# A minibinder against an Intrasporangiaceae protein tyrosine phosphatase

The binder covers a surface of this Intrasporangiaceae protein tyrosine phosphatase where helices meet a proline-rich loop. The helices present nonpolar side chains mixed with arginines, while the loop offers proline rings and exposed backbone. The binder is a helical protein of 75 residues. Every structure and outcome here is computed from models of the complex, and none is measured.

Target sequence: MTQDGSTAGAGQVLVVCTGNVCRSPYMERRLAQALDGSGVIVASAGTGALVGQPIDPDSASLLSSVGARTDNYVARQVTPQIIGEADLVLAAARSHRGEIVQMYPKALRFAFTWGDFADLVADLHPAGIGLPEAGESWVAHVASVAASRRGTVPPRPKKESDIIDPYRQDSQVFEAMAEAIENDLPAIVNILTPPLRG

Starting binder: QDAEEILKNFEELRKFKTMDEREDFLIEILEEEGKSEEIIAEVRRKFEKIKPLDYDDDDQVFVAEELLLLGRLNQ

The predicted pose of the binder on its target:
């Protein structure tokens, strides 16, 4: 999969939550929307997925309100093969990251939470982190840079890093979920957008 | 190989009650692996910056895991 990213595109991001119907679909579709045209592929999966289900109606409504796509979506269970195809994994919560690395230990090098990753890359600019080596995708390069920065900034508290799970909750909880995702999205989009004049 | 060993180290970090114990464990690991004095000193400096922060138990474990990764995986 990284071979495909090195020849045709900028790499692949996998976003992960539990059910793959509320948080990770919102993360996936918003990130894909913001990176449209970049060549970056964004996909999602769940650690305990509601396999076969569409995006939760409340998450879908929030996505539609900002023009993101909600169609052609089927919740799926995360597997070692799915993890191994990704250049970067962004989990909704630290517990999800923990599950990912237990399932696929090599992901220690490229798996983060959404919020922790945002903190690691917040002050970076694509033009300032060099270019990928031959055969390395942009996303894989960014993941490597983020990994090298672990421990350089004190992590935010877990309660500020973890995205609230809105499943079967009121619309206000879904709005809190979306706000948390949106607050960190600009830093993530900035660094994942490959430089045009590299 | 290294990734599986690191996951075992993560499990040990959860057993300790204090950040001083976690620091001692990490330093022992880095010494056993032959890491340079410069890397070990950097890990100690990071612990000194982290210890006064008001982290709960889960956050302390997470921070220790991140510093283990710094010492073992980054250069």
């Amino acid at each position: 999969m990284t071979q495909d990213g090195s020849t045709a595109g900028a790499g692949q991001v996998l976003v992960v939550c539990t059910g793959n119907v509320c948080r990770s679909p919102y993360m996936e579709r918003r990130l894909a929307q913001a990176l449209d045209g970049s060549g970056v592929i964004v996909a999602s999966a769940g650690t305990g997925a509601l396999v076969g289900q569409p995006i939760d109606p409340d998450s879908a409504s929030l996505l539609s309100s900002v023009g993101a796509r909600t169609d052609n979506y089927v919740a799926r269970q995360v597997t070692p093969q799915i993890i191994g195809e990704a250049d970067l994994v962004l989990a909704a919560a630290r517990s999800h990251r923990g599950e990912i690395v237990q399932m696929y230990p090599k992901a220690l090098r490229f798996a983060f939470t959404w919020g922790d990753f945002a903190d690691l890359v917040a002050d970076l600019h694509p033009a300032g982190i060099g270019l990928p080596e031959a055969g390395e995708s942009w996303v894989a390069h960014v993941a490597s840079v983020a990994a090298s920065r672990r421990g350089t900034v004190p992590p935010r508290p877990k309660k500020e890093s973890d995205i609230i799970d809105p499943y079967r909750q009121d619309s206000q909880v879904f709005e809190a979920m979306a706000e948390a995702i949106e607050n960190d999205l600009p830093a993530i989009v900035n660094i994942l957008t490959p430089p045009l004049r590299g | 190989q290294d990734a599986e060993e690191i996951l075992k180290n993560f499990e040990e970090l959860r057993k300790f009650k204090t950040m001083d114990e976690r620091e001692d464990f990490l330093i022992e690991i880095l010494e056993e692996e032959g890491k340079s004095e410069e890397i070990i000193a950097e890990v100690r400096r990071k612990f000194e910056k982290i210890k006064p922060l008001d982290y709960d138990d889960d956050d302390q474990v997470f921070v220790a895991e991140e510093l283990l990764l710094l010492g073992r995986l980054n250069q």

At the start, binder helix 1 lies over target V101, P105 and L108. Helix 3 and the segment after it meet the target loop, R150 to P157, and helix 4 runs along that loop while also reaching target R94, R97 and D116. Positions up to 75 below are the binder's, and higher numbers are the target's. Each mutant is made from the running best and compared with it.

## Either side of target R150

L69Y is predicted to destabilize the complex strongly. This helix 4 leucine rests against target R150, and so does the tyrosine. Elsewhere, binder E66 loses its salt bridge to target R97, while K46 gains a hydrogen bond to the T152 backbone. The larger ring may disturb the fit around the arginines. The starting design remains the running best.

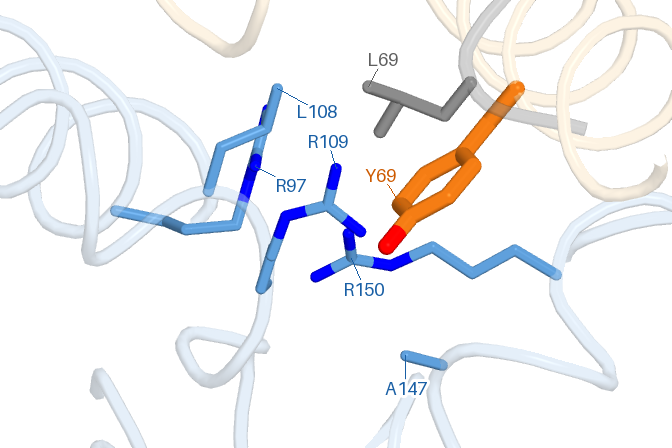
L69Y, with the old side chain in gray, the new one in orange, and target R97, L108, R109, A147 and R150 in blue. In every panel, a dashed line is a polar contact in that particular model; the text goes by what most predictions agree on, which may be fewer bonds.

I50F, in helix 3, is predicted to stabilize the complex. The isoleucine has no consistent contact with the target, whereas phenylalanine reaches G151, V153 and P154. Aromatic rings sit well against proline and the open backbone of glycine, so the gain probably comes from covering more of the loop. F50 is carried forward.

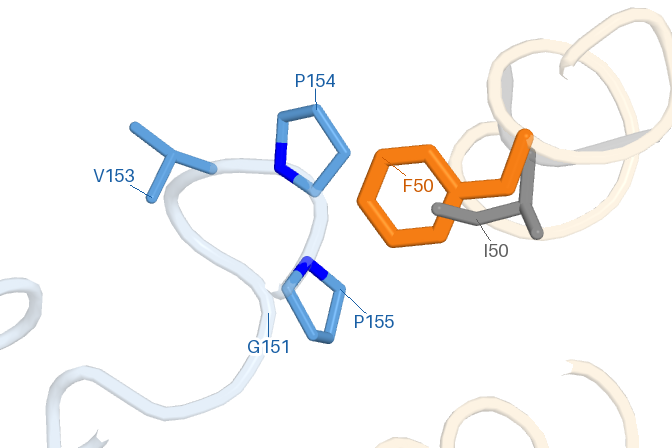
I50F beside target G151, V153, P154 and P155.

## The start of helix 1

A3L is also predicted to stabilize the complex. Alanine touches only target P105, and leucine extends that contact to K106 and L108. The longer side chain plausibly buries more of this largely nonpolar patch. The running best now carries A3L and I50F.

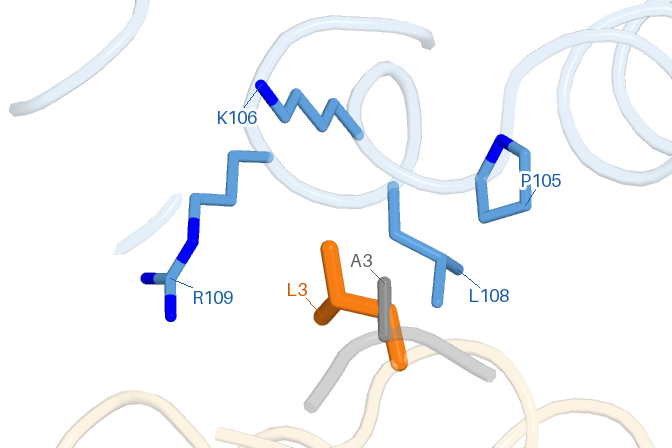
A3L with target P105, K106, L108 and R109.

## The contact face of helix 4

With F62L, the prediction is a much less stable complex. Phenylalanine lies against target R94, D116 and P155, but leucine no longer reaches D116. Binder N74 also loses its hydrogen bond to the A147 backbone. The site seems to need the reach or flat face of a ring as well as hydrophobicity, and F62 stays.

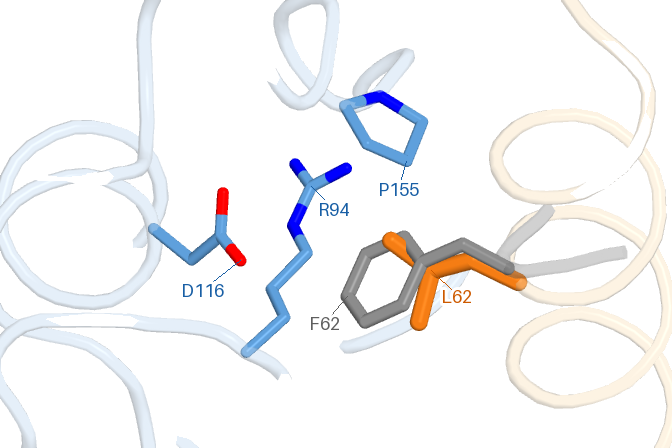
F62L among target R94, D116 and P155.

E66Q leaves predicted stability about the same and is not kept. In the running best, E66 lies against target R150 and forms a salt bridge with it. Glutamine only grazes R150, G151 and P155. The salt bridge apparently adds little net benefit, as is common when charges must give up water to pair.

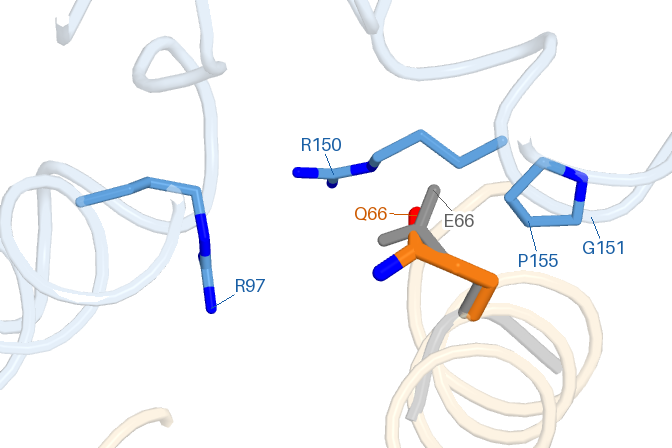
E66Q near target R97, R150, G151 and P155.

At the same position, E66F is predicted to destabilize the complex greatly. Where glutamate has a defined contact with target R150, the phenylalanine mutant cannot be placed reliably, so its contacts offer no explanation. Since glutamine is tolerated, ring bulk or lost polarity is a likelier cause than lost charge.

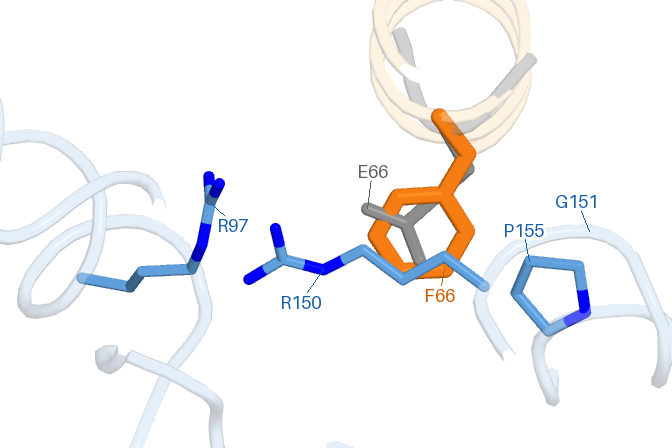
E66F with target R97, R150, G151 and P155.

L69A brings a large predicted destabilization. Leucine now contacts target L108 as well as R150, while alanine barely reaches R150. Shortening the side chain probably leaves a gap between the target's helix and loop. Taken with L69Y, this suggests a site suited to a medium-sized nonpolar residue.

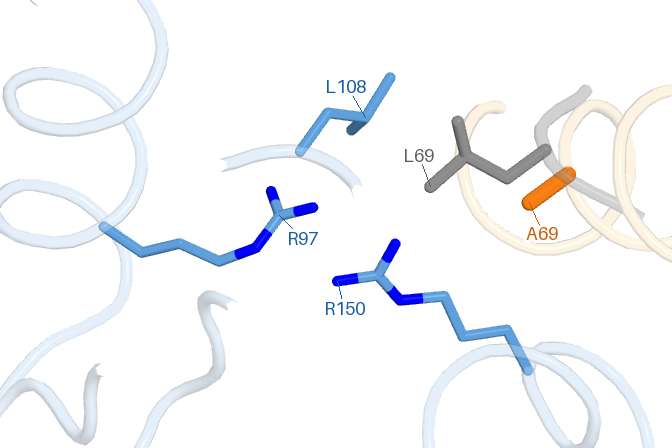
L69A beside target R97, L108 and R150.

## Across helices 1 and 4

L7V is predicted to be roughly neutral. Leucine touches target V101 and P105, and valine adds Q102 and L108. Elsewhere, binder E65 and E66 gain salt bridges to R97 and D58 meets K158, while L70 leaves G151. A longer list of contacts need not mean a better interface, and L7 is retained.

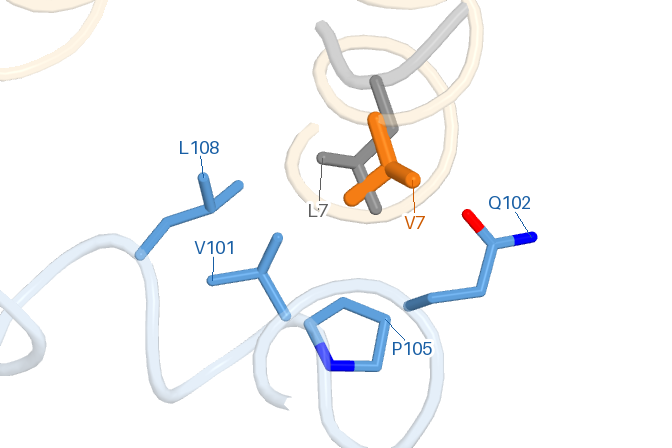
L7V over target V101, Q102, P105 and L108.

F62Y makes little difference to predicted stability. Tyrosine preserves the ring's contacts with target R94, D116 and P155, and adds a hydrogen bond to D116. Binder K46 engages G151 as L67 and L70 leave it, and E66 pairs with R97. The new hydrogen bond may only repay the cost of taking the hydroxyl out of water. The running best keeps phenylalanine.

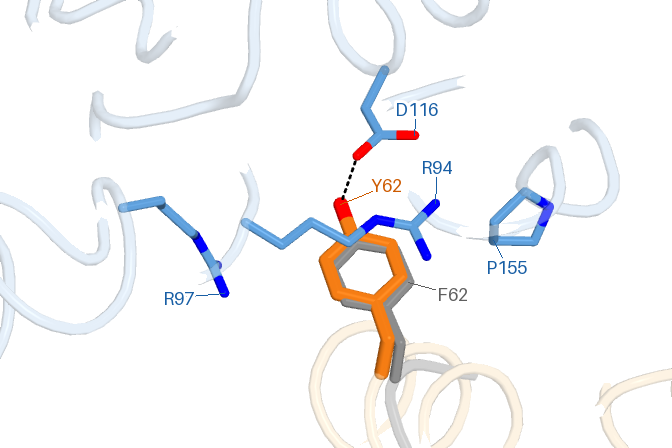
F62Y with target R94, R97, D116 and P155.

E66Y is predicted to destabilize the complex severely. As with E66F, the model gives no trustworthy arrangement to compare with glutamate's contact at target R150. Adding a hydroxyl does not rescue the ring, which supports the inference that aromatic bulk is the problem.

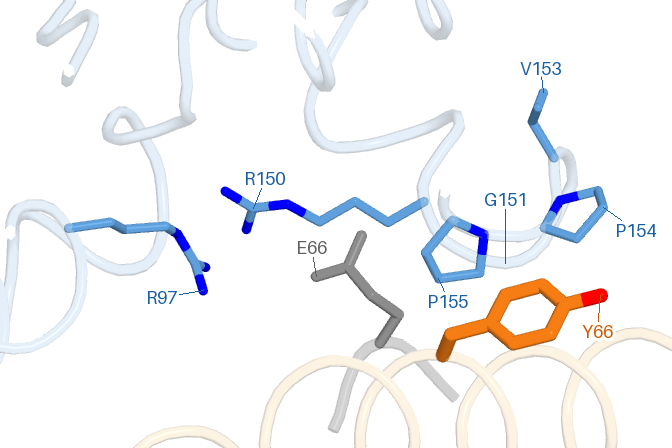
E66Y near target R97, R150, G151, V153, P154 and P155.

E11H has no appreciable predicted effect and is dropped. This helix 1 glutamate only brushes target Q102, and histidine makes no lasting contact, so the position looks peripheral. The hydrogen bond from binder N74 to A147 disappears here too, suggesting that its loss alone does not explain F62L.

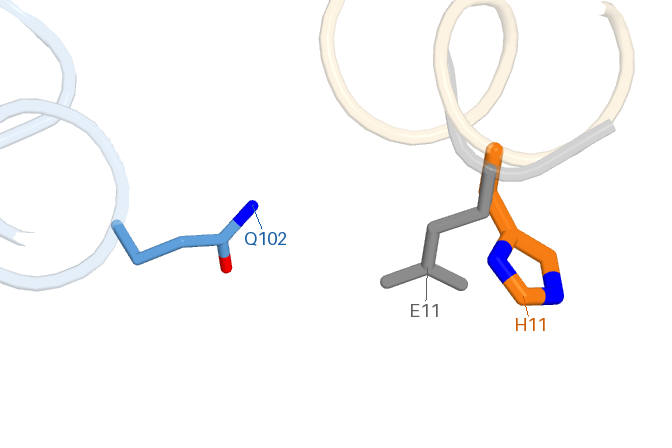
E11H and target Q102.

Together, Q1I, E11Q and F62E are predicted to destabilize the complex. I1 skims target R109, where Q1 had no regular partner, and Q11 keeps the faint contact with Q102. E62 still touches R94 and P155 and forms a salt bridge with R94, but it puts a negative charge beside D116. Binder K46 again replaces L67 and L70 at G151. Repulsion from D116 is a reasonable suspect, although this mutant cannot separate the changes. None is kept.

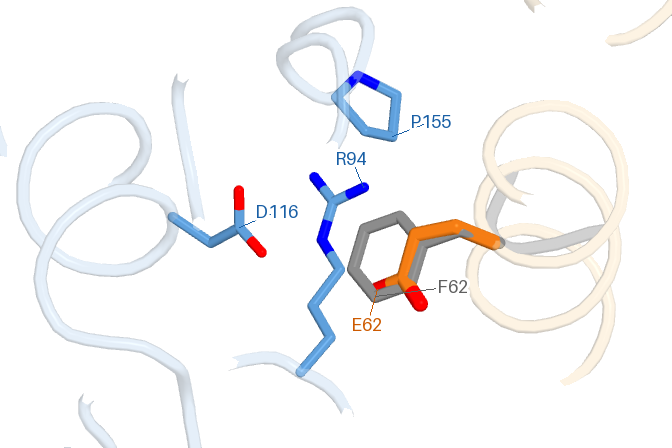
The F62E change of this mutant, with target R94, D116 and P155.

D59E leaves the modelled complex about as stable as before. The longer helix 4 side chain loses the salt bridge to target R94, but keeps the P157 contact and the hydrogen bond to the K158 backbone, and now leans against K158 too. Binder E66 pairs with R97, and K46 takes over from L67 and L70 at G151. These gains and losses may cancel, and D59 stays.

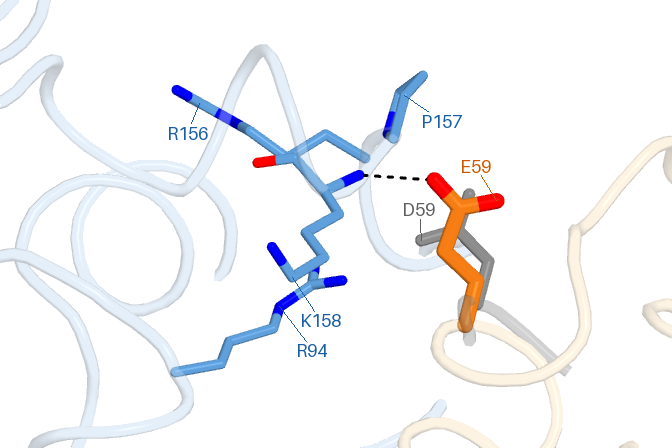
D59E beside target R94, R156, P157 and K158.

## Helix 1 over target P105

L7Y is predicted to destabilize the complex sharply. Tyrosine gives up leucine's contacts with target V101 and P105, instead lying against Q102 and hydrogen bonding to it. The ring may be too large for the nonpolar spot that leucine and valine both occupy. Binder E66 gains R97 while L67 and L70 lose G151, but those shifts also occur in neutral mutants.

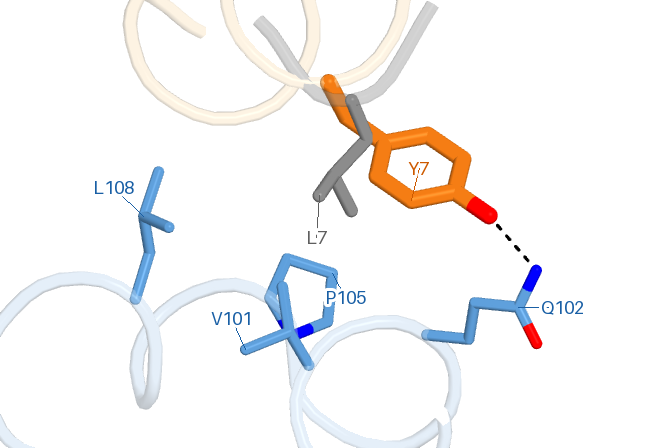
L7Y with target V101, Q102, P105 and L108.

For E4W, predicted stability is essentially unchanged. Glutamate and tryptophan both rest on target P105, and the large ring finds no further partner, probably because much of it faces solvent. The shifts at G151 and R97 seen with D59E recur. The running best keeps E4.

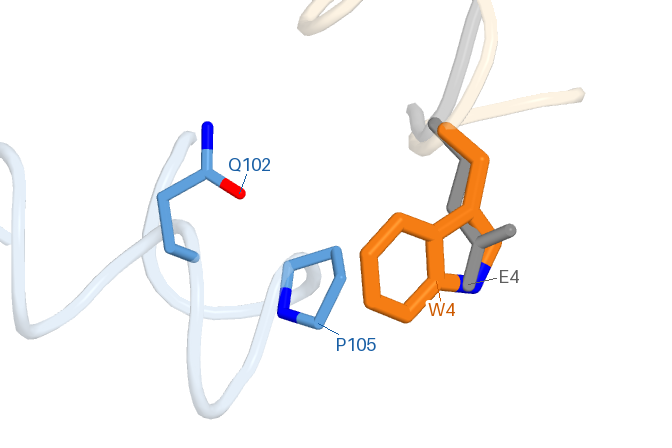
E4W next to target Q102 and P105.

## The proline-rich loop and its neighbours

The combination of K46Q, K49R and V63A is predicted to stabilize the complex. In helix 3, Q46 settles against target G151, where lysine only grazed G151 and T152. K49 had no steady partner, but R49 hydrogen bonds to the T152 backbone and lies along P154. In helix 4, A63 keeps valine's contact with P155, and binder F50 now packs against that proline in place of Y55.

Arginine's reach and the room freed by alanine could both help the binder fit the loop, but no change is tested alone. All three join the running best.

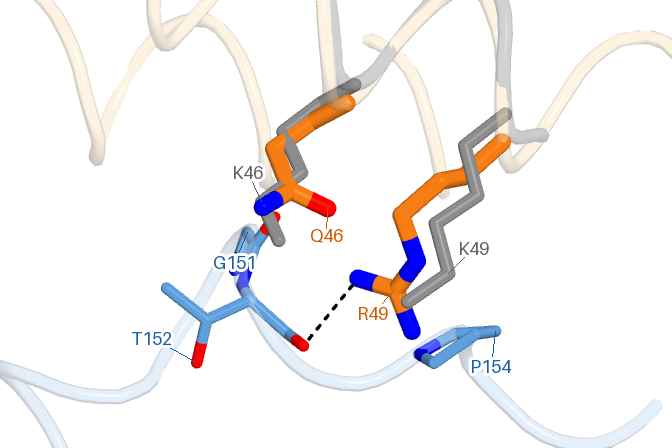
K46Q and K49R along target G151, T152 and P154.

Combining F62E, E66Q and L69Y is predicted to destabilize the complex strongly. E62 keeps contact with target R94 and P155 but brings its charge close to D116. Q66 stays on R150 and adds P155. Y69 retains the L108 and R150 contacts and hydrogen bonds to R97 and the L108 backbone. Elsewhere, binder Y55 regains its packing with P155 and L73 leaves R109.

The new hydrogen bonds evidently do not offset the costs. Earlier mutants point to positions 62 and 69, though their shares are unknown, and the set is discarded.

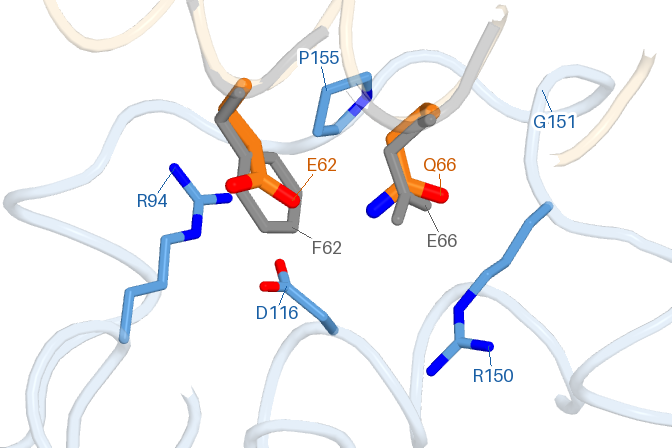
F62E and E66Q with target R94, D116, R150, G151 and P155.

F62E alone produces a large predicted destabilization. Glutamate touches target R94 and P155 and forms a salt bridge with R94, yet it replaces a ring resting on D116 with a like charge. Binder F50 also loses G151, and N74 loses its bond to A147. Repulsion probably contributes, but uncharged leucine also fares badly, so the missing ring is the common thread. F62 stays.

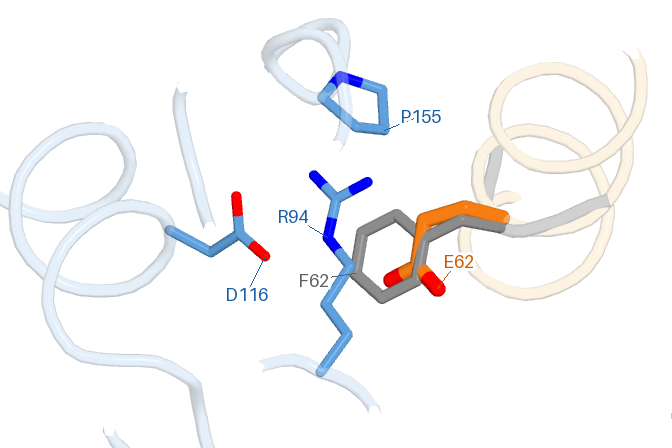
F62E among target R94, D116 and P155.

## The whole interface

The best design overall carries A3L, K46Q, K49R, I50F and V63A. It is predicted to form a far more stable complex than the starting binder, and its interface is modelled with confidence.

Final binder: QDLEEILKNFEELRKFKTMDEREDFLIEILEEEGKSEEIIAEVRRQFERFKPLDYDDDDQVFAAEELLLLGRLNQ

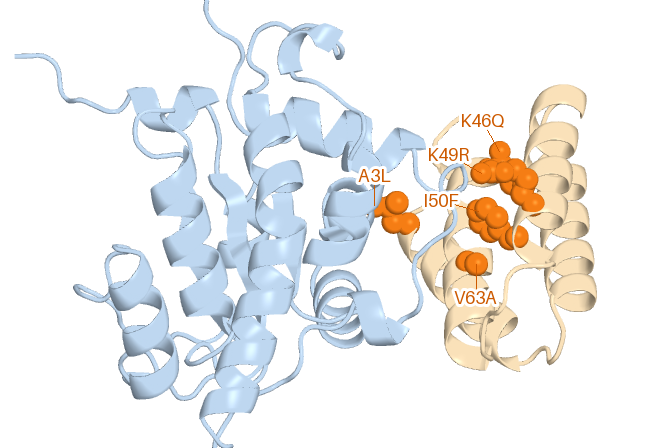
The final complex, with the target in pale blue, the binder in pale orange and the side chains that differ from the start as orange spheres.

On the target's V101, P105 and L108 patch, the predictions favor aliphatic side chains: leucine at binder position 3 and leucine or valine at 7. Along the proline-rich loop they favor phenylalanine at 50, with Q46, R49 and A63 supported as a set. In helix 4 they favor phenylalanine or tyrosine at 62, against target R94, D116 and P155, and leucine at 69, against L108 and R150. Position 66 accepts glutamate or glutamine, 59 accepts either acid, and 4 and 11 tolerate the single changes tried.

The models argue against tyrosine at 7 or 69, alanine at 69 and aromatic rings at 66. They also argue against giving up the ring at 62, even in exchange for a salt bridge with target R94.